User: An arginine juts from a helix of my target, an ArnR1-like winged helix-turn-helix domain-containing protein from TACK group archaea. How does my nanobody meet it and its neighbours?

Target: MKYRSRTDITAQILEAANGGVTKTKIMYKAFLSYAQLKEYLTVLVENKLLEYIEGEQIYKTTDKGNRFLKIYNQIGEYVAPDLEK

Starting binder: QVKLEESGGGLVQAGGSLRLSCAASGSISIVNAIGWFRQAPGKEREFVADIILVNSGTYYADSVKGRFTIYRDNYKNTVYLQMNSLKPEDTAVYYCNALSLELLPDYWGQGTQVTVSS

Co-folded model of the target and the binder:
Amino acid sequence: MKYRSRTDITAQILEAANGGVTKTKIMYKAFLSYAQLKEYLTVLVENKLLEYIEGEQIYKTTDKGNRFLKIYNQIGEYVAPDLEK
Amino acid sequence: QVKLEESGGGLVQAGGSLRLSCAASGSISIVNAIGWFRQAPGKEREFVADIILVNSGTYYADSVKGRFTIYRDNYKNTVYLQMNSLKPEDTAVYYCNALSLELLPDYWGQGTQVTVSS
């Protein structure tokens, strides 16, 4: 079992919600308890990384969320492999 | 908190060059990327260029590739946007933006006007 930071969990949620998905699918794709799901969705919507589309009851990753992902992936790619050597 | 201050805007002839500066201060150790965005009258704010501070990796909008260069000065905590071969359609208010993966609110500067005359 690998431990995940809050930033790792955020990235998994944003990746899962690209194109728009239900909160239940986010929960399963990001391996969250219901309590974690509620906390993360609240914070990510407040910070405009996700948007909630009420009429369809889905969450969708925003342009800001996708910029977060791009930066997250670049930092992980350069930092983690080098440090393990 | 992070504070951003843009400078270097102005009026320039088509084909000319300008260099914008974005000076960052405050809790800059938490900043992972600094980017430039622009907003022309009647249009939405659009992405121009980004630099990732840990590795200096850069990204550009297609409309500016080959003409604009983003780079940083580690000694001054300043990011620059060198704009060459300027066109009238580059006329906009240019904003710098700081993004932290750790603190989710991003940070914006006040903007600097760039006007390119034909």

Advisor: Every structure and outcome here is computed, with nothing measured in an assay. Numbering runs sequentially along each chain, without an antibody scheme.

That arginine, target Arg67, forms a salt bridge with binder Asp50 and a hydrogen bond with binder Asn97. From CDR3, the binder's third variable loop, Leu99, Leu101 and Leu104 cover a hydrophobic patch around target Phe68 and Ile71. The binder's CDR2 lies along target Lys70, Gln74 and Tyr78.

User: Taking the start as the running best, sort L103F into one of three bins: stronger binder, weaker binder, or no change.

Advisor: Stronger binder, by prediction, so L103F is carried forward. Neither leucine nor phenylalanine at this CDR3 position keeps a steady hold on the target, and the contacts leave the gain unexplained.

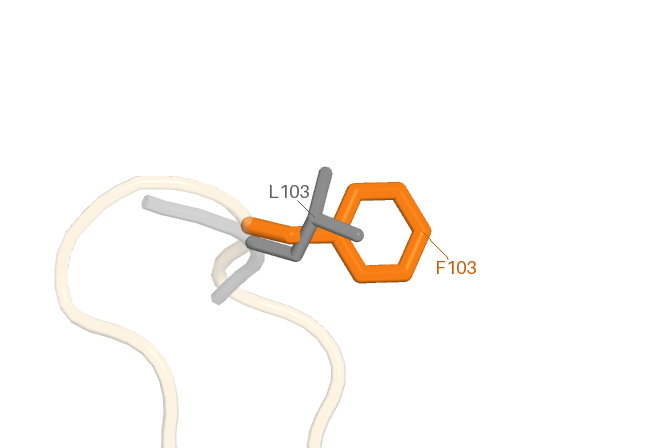
Binder L103F, with the old side chain gray and the new one orange; target residues, blue in other close-ups, are too distant to draw. These views use one predicted model apiece and draw its polar contacts as dashes; some don't hold up in repeat predictions, and the text doesn't count them.

User: Predict the consequence of N97W for target engagement.

Advisor: Probably weaker engagement, so binder Asn97 stays. Tryptophan in this CDR3 position rests against target Ile71 but gives up the hydrogen bond to target Arg67. Other contacts rearrange: binder Phe37 leaves that arginine, while binder Phe47 and Tyr59 meet it. The bulky ring may be a poor substitute for a small polar partner.

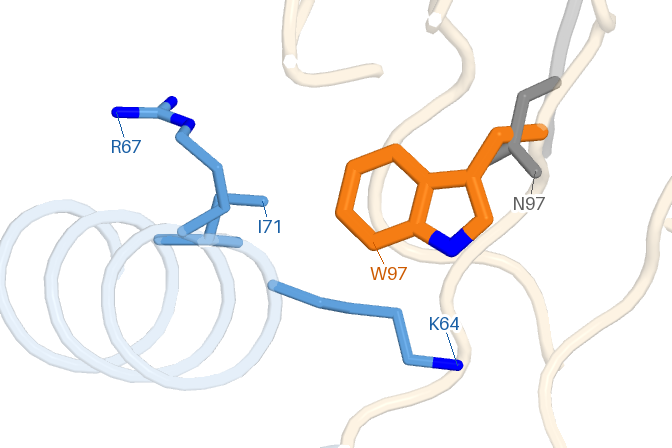
Binder N97W with target Lys64, Arg67 and Ile71.

User: Does G57K push the binder's affinity up or down?

Advisor: Neither direction, it seems from the prediction, and the running best is unchanged. Binder Gly57 in CDR2 has no lasting target contact, whereas lysine reaches target Gln74. An extra contact need not make a better design.

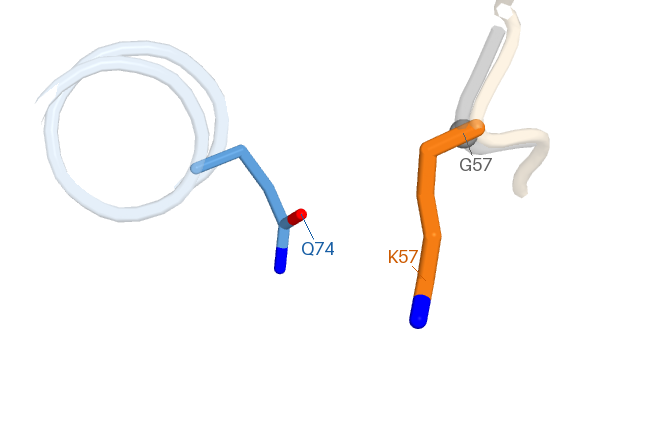
Binder G57K with target Gln74.

User: Is the variant with G57V and L99F a stronger binder?

Advisor: Yes, it is predicted to be stronger, and both replacements are kept. In the running best, binder Leu99 touches only target Ile71; phenylalanine spans target Lys64, Arg67, Phe68 and Ile71. Binder Val57 gains contact with target Gln74 as binder Tyr59 loses its packing there. A broad ring plausibly suits the hydrophobic patch and the carbon stems of the charged residues, but this trial cannot divide the credit.

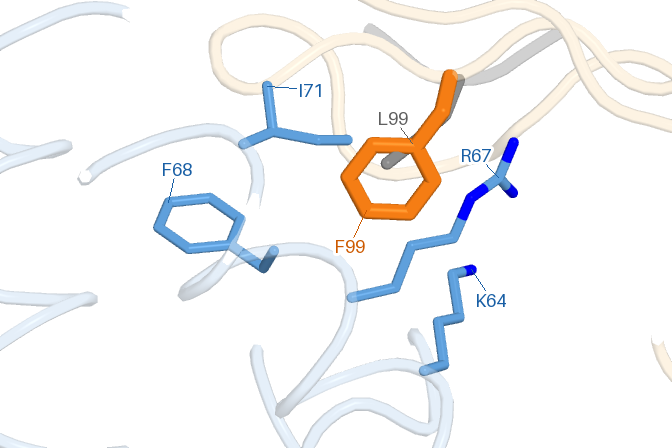
Binder L99F with target Lys64, Arg67, Phe68 and Ile71.

User: Which bin takes A33Q with N97Q: stronger, weaker, or no change?

Advisor: Much weaker, as modelled, and neither is kept. Binder position 33 in CDR1 still touches target Ile71, and binder position 97 still hydrogen-bonds to target Arg67, so the contacts do not explain the drop. Both side chains grow, which makes crowding one possibility.

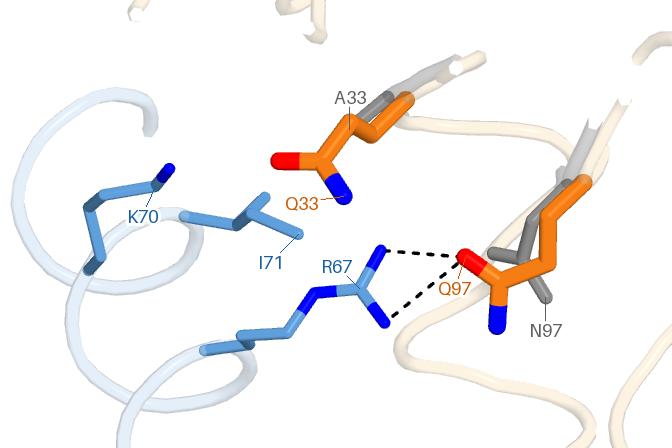
Binder A33Q and N97Q with target Arg67, Lys70 and Ile71.

User: Predict what G35Y with F99L does to engagement.

Advisor: Probably far weaker engagement, so the running best stands. Binder Gly35 in CDR1 only grazes target Arg67, while tyrosine presses against it and target Ile71. Leucine at binder position 99 loses target Lys64 and Phe68. The arginine also loses its bonds to binder Asn97 and Asp50, the latter turning to target Lys70. Either the disrupted polar contacts or the reduced packing could be responsible.

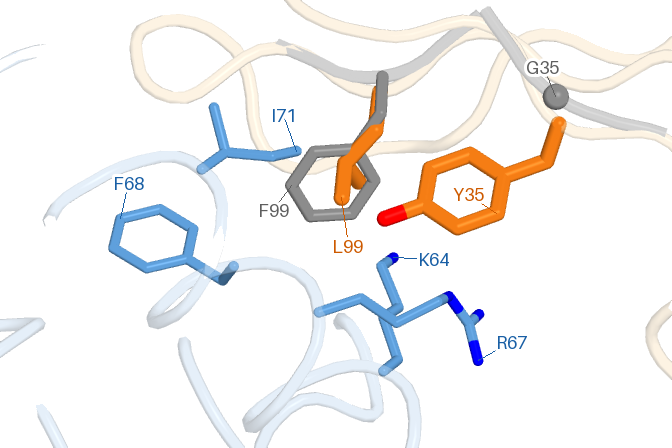
Binder F99L and G35Y with target Lys64, Arg67, Phe68 and Ile71.

User: In your opinion, does I52K move affinity up or down?

Advisor: Neither direction, going by the prediction, so it is not adopted. Binder Ile52 in CDR2 lies against target Ile71 and Gln74. Lysine keeps both, adds target Ile75 and hydrogen-bonds to the glutamine. Losses elsewhere may offset this, including binder Asn32 against target Ile71 and binder Val54 against target Tyr78.

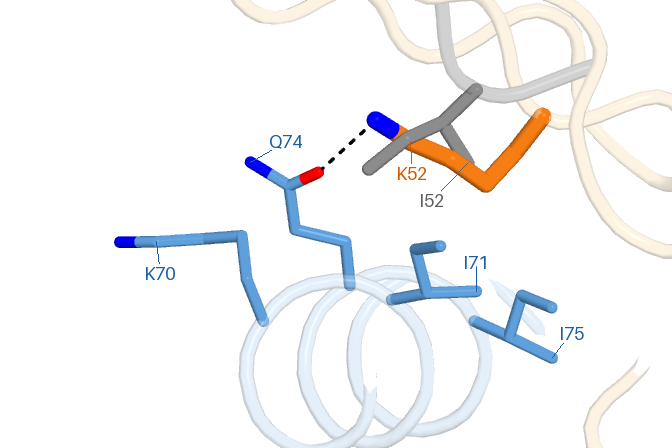
Binder I52K with target Lys70, Ile71, Gln74 and Ile75.

User: Is the variant with G35T and Y59K a stronger binder?

Advisor: No, it is predicted to be weaker, and both are dropped. Binder Thr35 gains a hydrogen bond to target Arg67, but binder Asp50 loses its salt bridge there. In CDR2, binder Tyr59 leans on target Lys70 and hydrogen-bonds to target Gln74; lysine merely brushes the former, possibly repelled by its like charge. Neither replacement can be blamed alone.

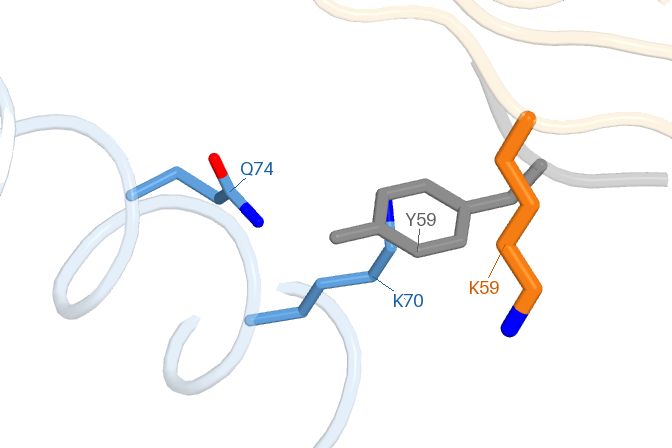
Binder Y59K with target Lys70 and Gln74.

User: Sort P105A: stronger binder, weaker binder, or no change.

Advisor: Stronger binder, as computed, and it joins the running best. Binder Pro105 in CDR3 sits against target Asn47, whereas alanine only skims target Lys64, so added contact does not explain the gain. Removing proline's backbone constraint may let the loop settle more comfortably.

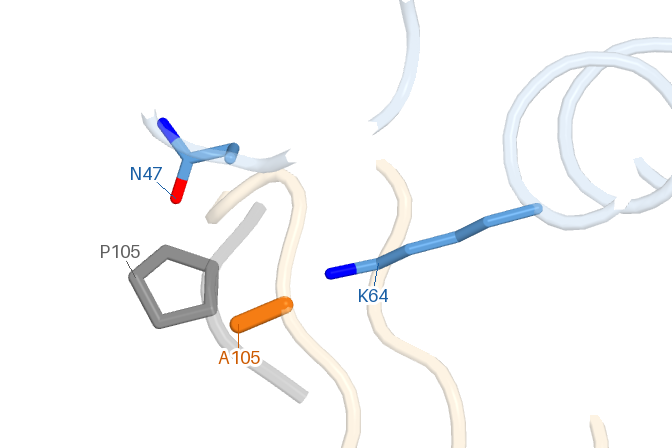
Binder P105A with target Asn47 and Lys64.

User: Predict the consequence of I52K on this new background.

Advisor: Probably stronger engagement, and this time it is kept. Lysine again adds target Ile75 and a hydrogen bond to target Gln74, while binder Asn55 switches to that glutamine's backbone. Binder Leu104 now reaches target Leu44, though binder Val57 and Tyr59 each lose an interaction with the glutamine. Only P105A separates the two I52K trials, suggesting that one loop can alter the value of a replacement in another.

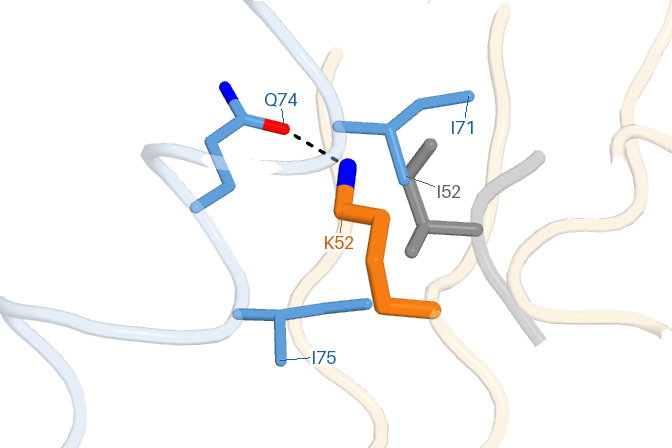
Binder I52K with target Ile71, Gln74 and Ile75.

User: Does L104Y push affinity up or down?

Advisor: Neither direction, as far as the prediction shows, so binder Leu104 stays. It nestles among target Leu44, Asn47, Leu49 and Phe68, with a backbone hydrogen bond to target Lys64. Tyrosine preserves all of that, reaches target Val43 and hydrogen-bonds to target Thr10. Leucine may already supply what this pocket needs.

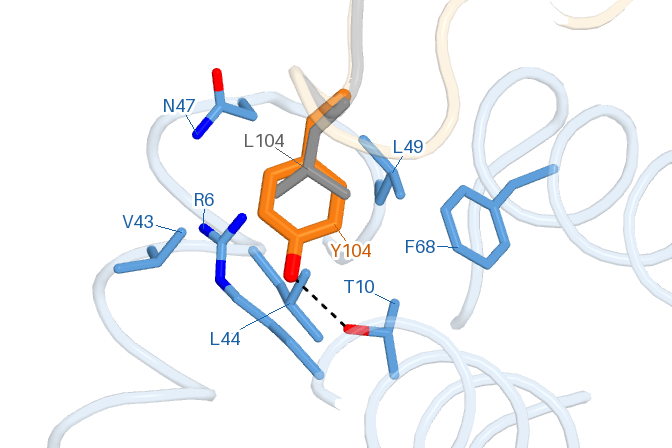
Binder L104Y with target Thr10, Val43, Leu44, Asn47, Leu49 and Phe68.

User: Is the L101P variant a stronger binder?

Advisor: No, it is predicted to be far weaker and is discarded. Binder Leu101 fits among target Thr7, Phe68, Ile71 and Tyr72. Proline holds none of them, and the binder docks differently. This probably reflects the loss of a hydrophobic anchor, perhaps with distortion of CDR3.

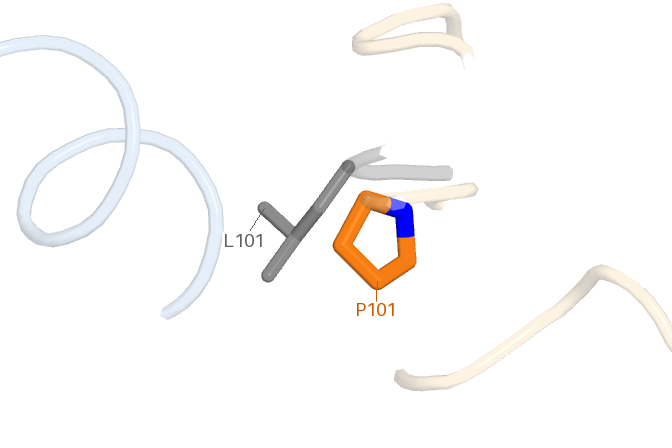
Binder L101P, with the old binder laid onto the new pose and no target residue near enough to draw.

User: Where does N55S belong: stronger, weaker, or no change?

Advisor: Weaker, by prediction, so binder Asn55 remains in CDR2. Serine trades the hydrogen bond to the backbone of target Gln74 for contact with target Tyr78, and binder Val54 leaves target Ile75. Serine may be too short to make the same bond.

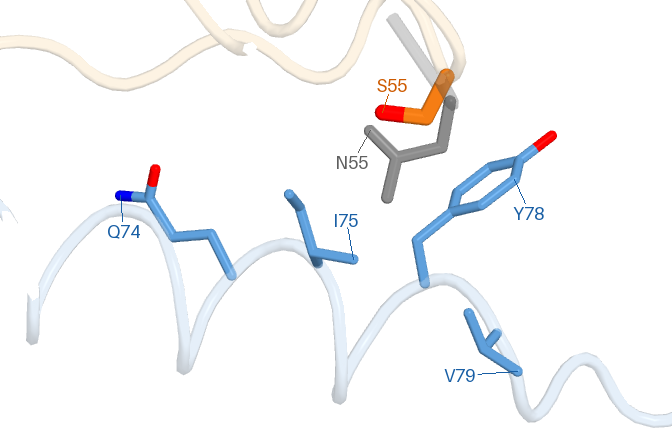
Binder N55S with target Gln74, Ile75, Tyr78 and Val79.

User: Predict how F103A affects engagement.

Advisor: Probably no change, and binder Phe103 stays. Both side chains only graze target Asn47. Despite the earlier gain from L103F, the aromatic ring itself seems dispensable in this design.

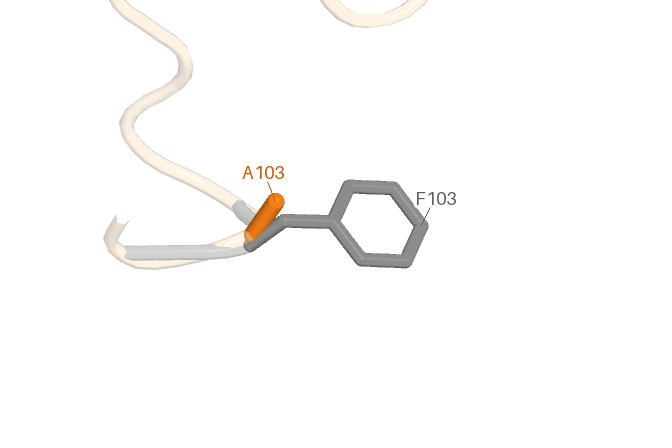
Binder F103A, with no target residue near enough to draw.

User: Do N55T and D106Q together send affinity up or down?

Advisor: Down, and sharply, in the prediction; neither is kept. In the running best, binder Asn55 bonds to the backbone of target Gln74, while binder Asp106 in CDR3 hardly reaches target Lys64. The variant cannot be placed reliably on the target, so its contacts are unknown and neither replacement can be singled out.

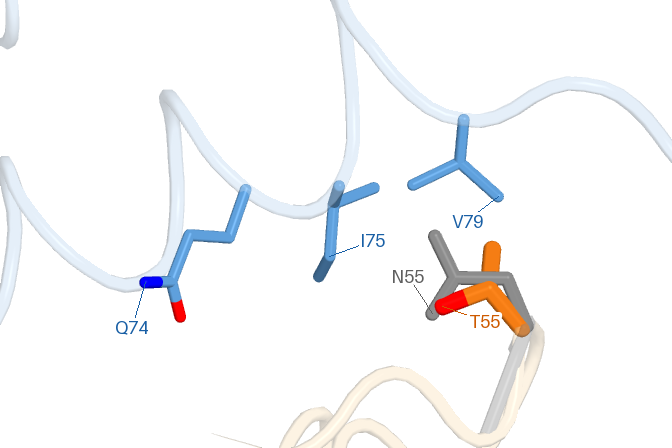
Binder N55T, laid onto the earlier design's pose, with target Gln74, Ile75 and Val79.

User: Is the N55D variant a stronger binder?

Advisor: No, it is modelled as weaker, and the running best holds. Aspartate only brushes target Gln74 and Tyr78. Binder Lys52 also loses its hydrogen bond to that glutamine, and binder Val54 leaves target Ile75. Aspartate matches asparagine in size but lacks its hydrogen-bond donor. Together with N55S, this suggests the position needs both reach and a donor.

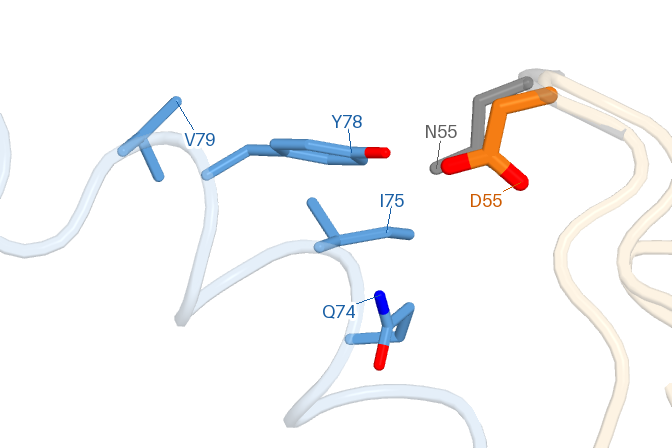
Binder N55D with target Gln74, Ile75, Tyr78 and Val79.

User: Sort D50Y into stronger binder, weaker binder, or no change.

Advisor: A far weaker binder, as predicted, so binder Asp50 stays in CDR2. Tyrosine gives up the salt bridge to target Arg67 and lies against target Lys70 and Ile71. The pose shifts, and binder Lys52 loses target Gln74. Binder Asp106 pairs with the arginine instead, which suggests that the location of the negative charge matters.

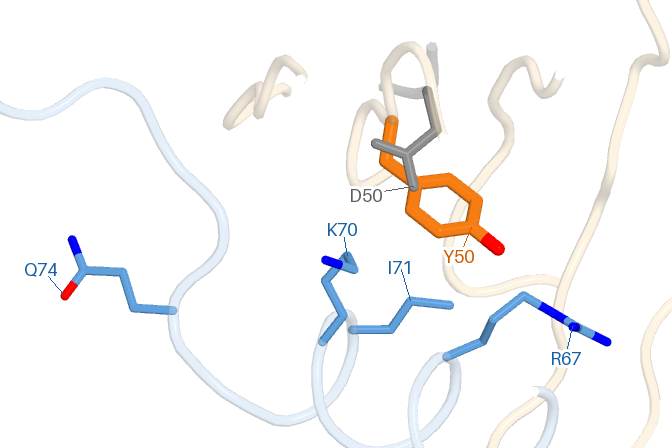
Binder D50Y with target Arg67, Lys70, Ile71 and Gln74.

User: Predict the consequence of K52I with L104V.

Advisor: Probably far weaker engagement, and both are rejected. Binder Ile52 gives up target Ile75 and the hydrogen bond to target Gln74. Binder Val104 keeps target Asn47 and Leu49 but loses target Leu44, Phe68 and the backbone bond to target Lys64. K52I undoes an earlier gain, and valine's shorter reach plausibly adds to the cost, although L104V is not tried alone.

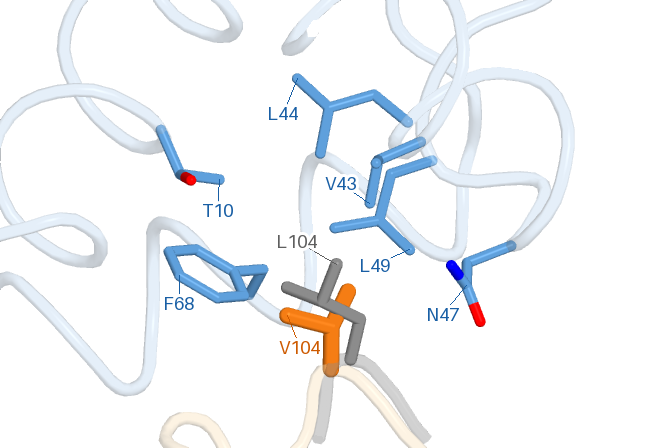
Binder L104V with target Thr10, Val43, Leu44, Asn47, Leu49 and Phe68.

User: Does L101R push affinity up or down?

Advisor: Down, by a large predicted margin, so binder Leu101 stays. Arginine loses the contacts with target Thr7, Phe68, Ile71 and Tyr72, and the binder adopts another pose. Burying a charge in this mostly hydrophobic pocket is likely costly, and the similar result with proline points to the missing leucine as the common cause.

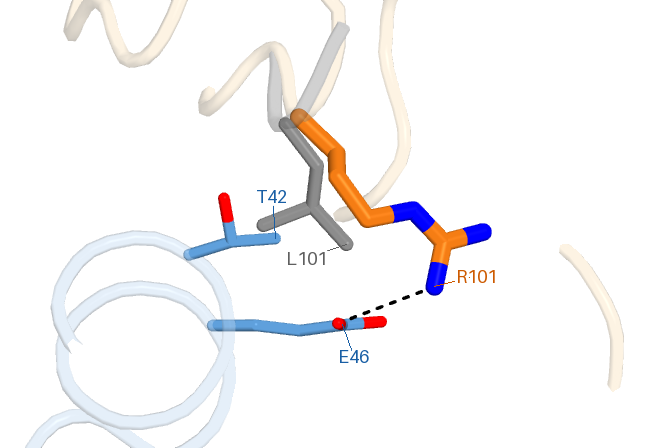
Binder L101R, with the old binder laid onto the new pose, beside target Thr42 and Glu46.

User: Which design is best overall?

Advisor: The one carrying I52K, G57V, L99F, L103F and P105A. It is predicted to bind far better than the start, with a confidently modelled interface.

Final binder: QVKLEESGGGLVQAGGSLRLSCAASGSISIVNAIGWFRQAPGKEREFVADIKLVNSVTYYADSVKGRFTIYRDNYKNTVYLQMNSLKPEDTAVYYCNAFSLEFLADYWGQGTQVTVSS

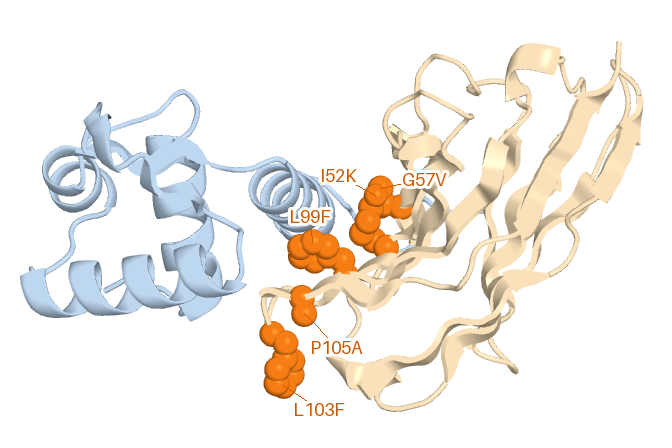
The final complex, with the target pale blue, the binder pale orange and side chains that differ from the start as orange spheres.

User: What does this target want from a binder?

Advisor: The predictions favor hydrophobic CDR3 side chains around target Phe68 and Ile71. Binder Leu101 appears to anchor the pose. Binder Phe99 spreads across the patch, though its gain comes paired with Val57, and binder position 104 accepts leucine or tyrosine.

They also favor well-placed polar partners. Target Arg67 suits binder Asp50, with Asn97 left in place. Target Gln74 suits hydrogen bonds from binder Asn55 and Lys52, the lysine helping once binder Ala105 is present.

The predictions argue against proline or arginine at binder position 101, tyrosine at 50, tryptophan at 97, and serine or aspartate at 55. Enlarging binder Ala33 or Gly35 and shortening binder Leu104 also look risky, though that evidence comes only from paired replacements.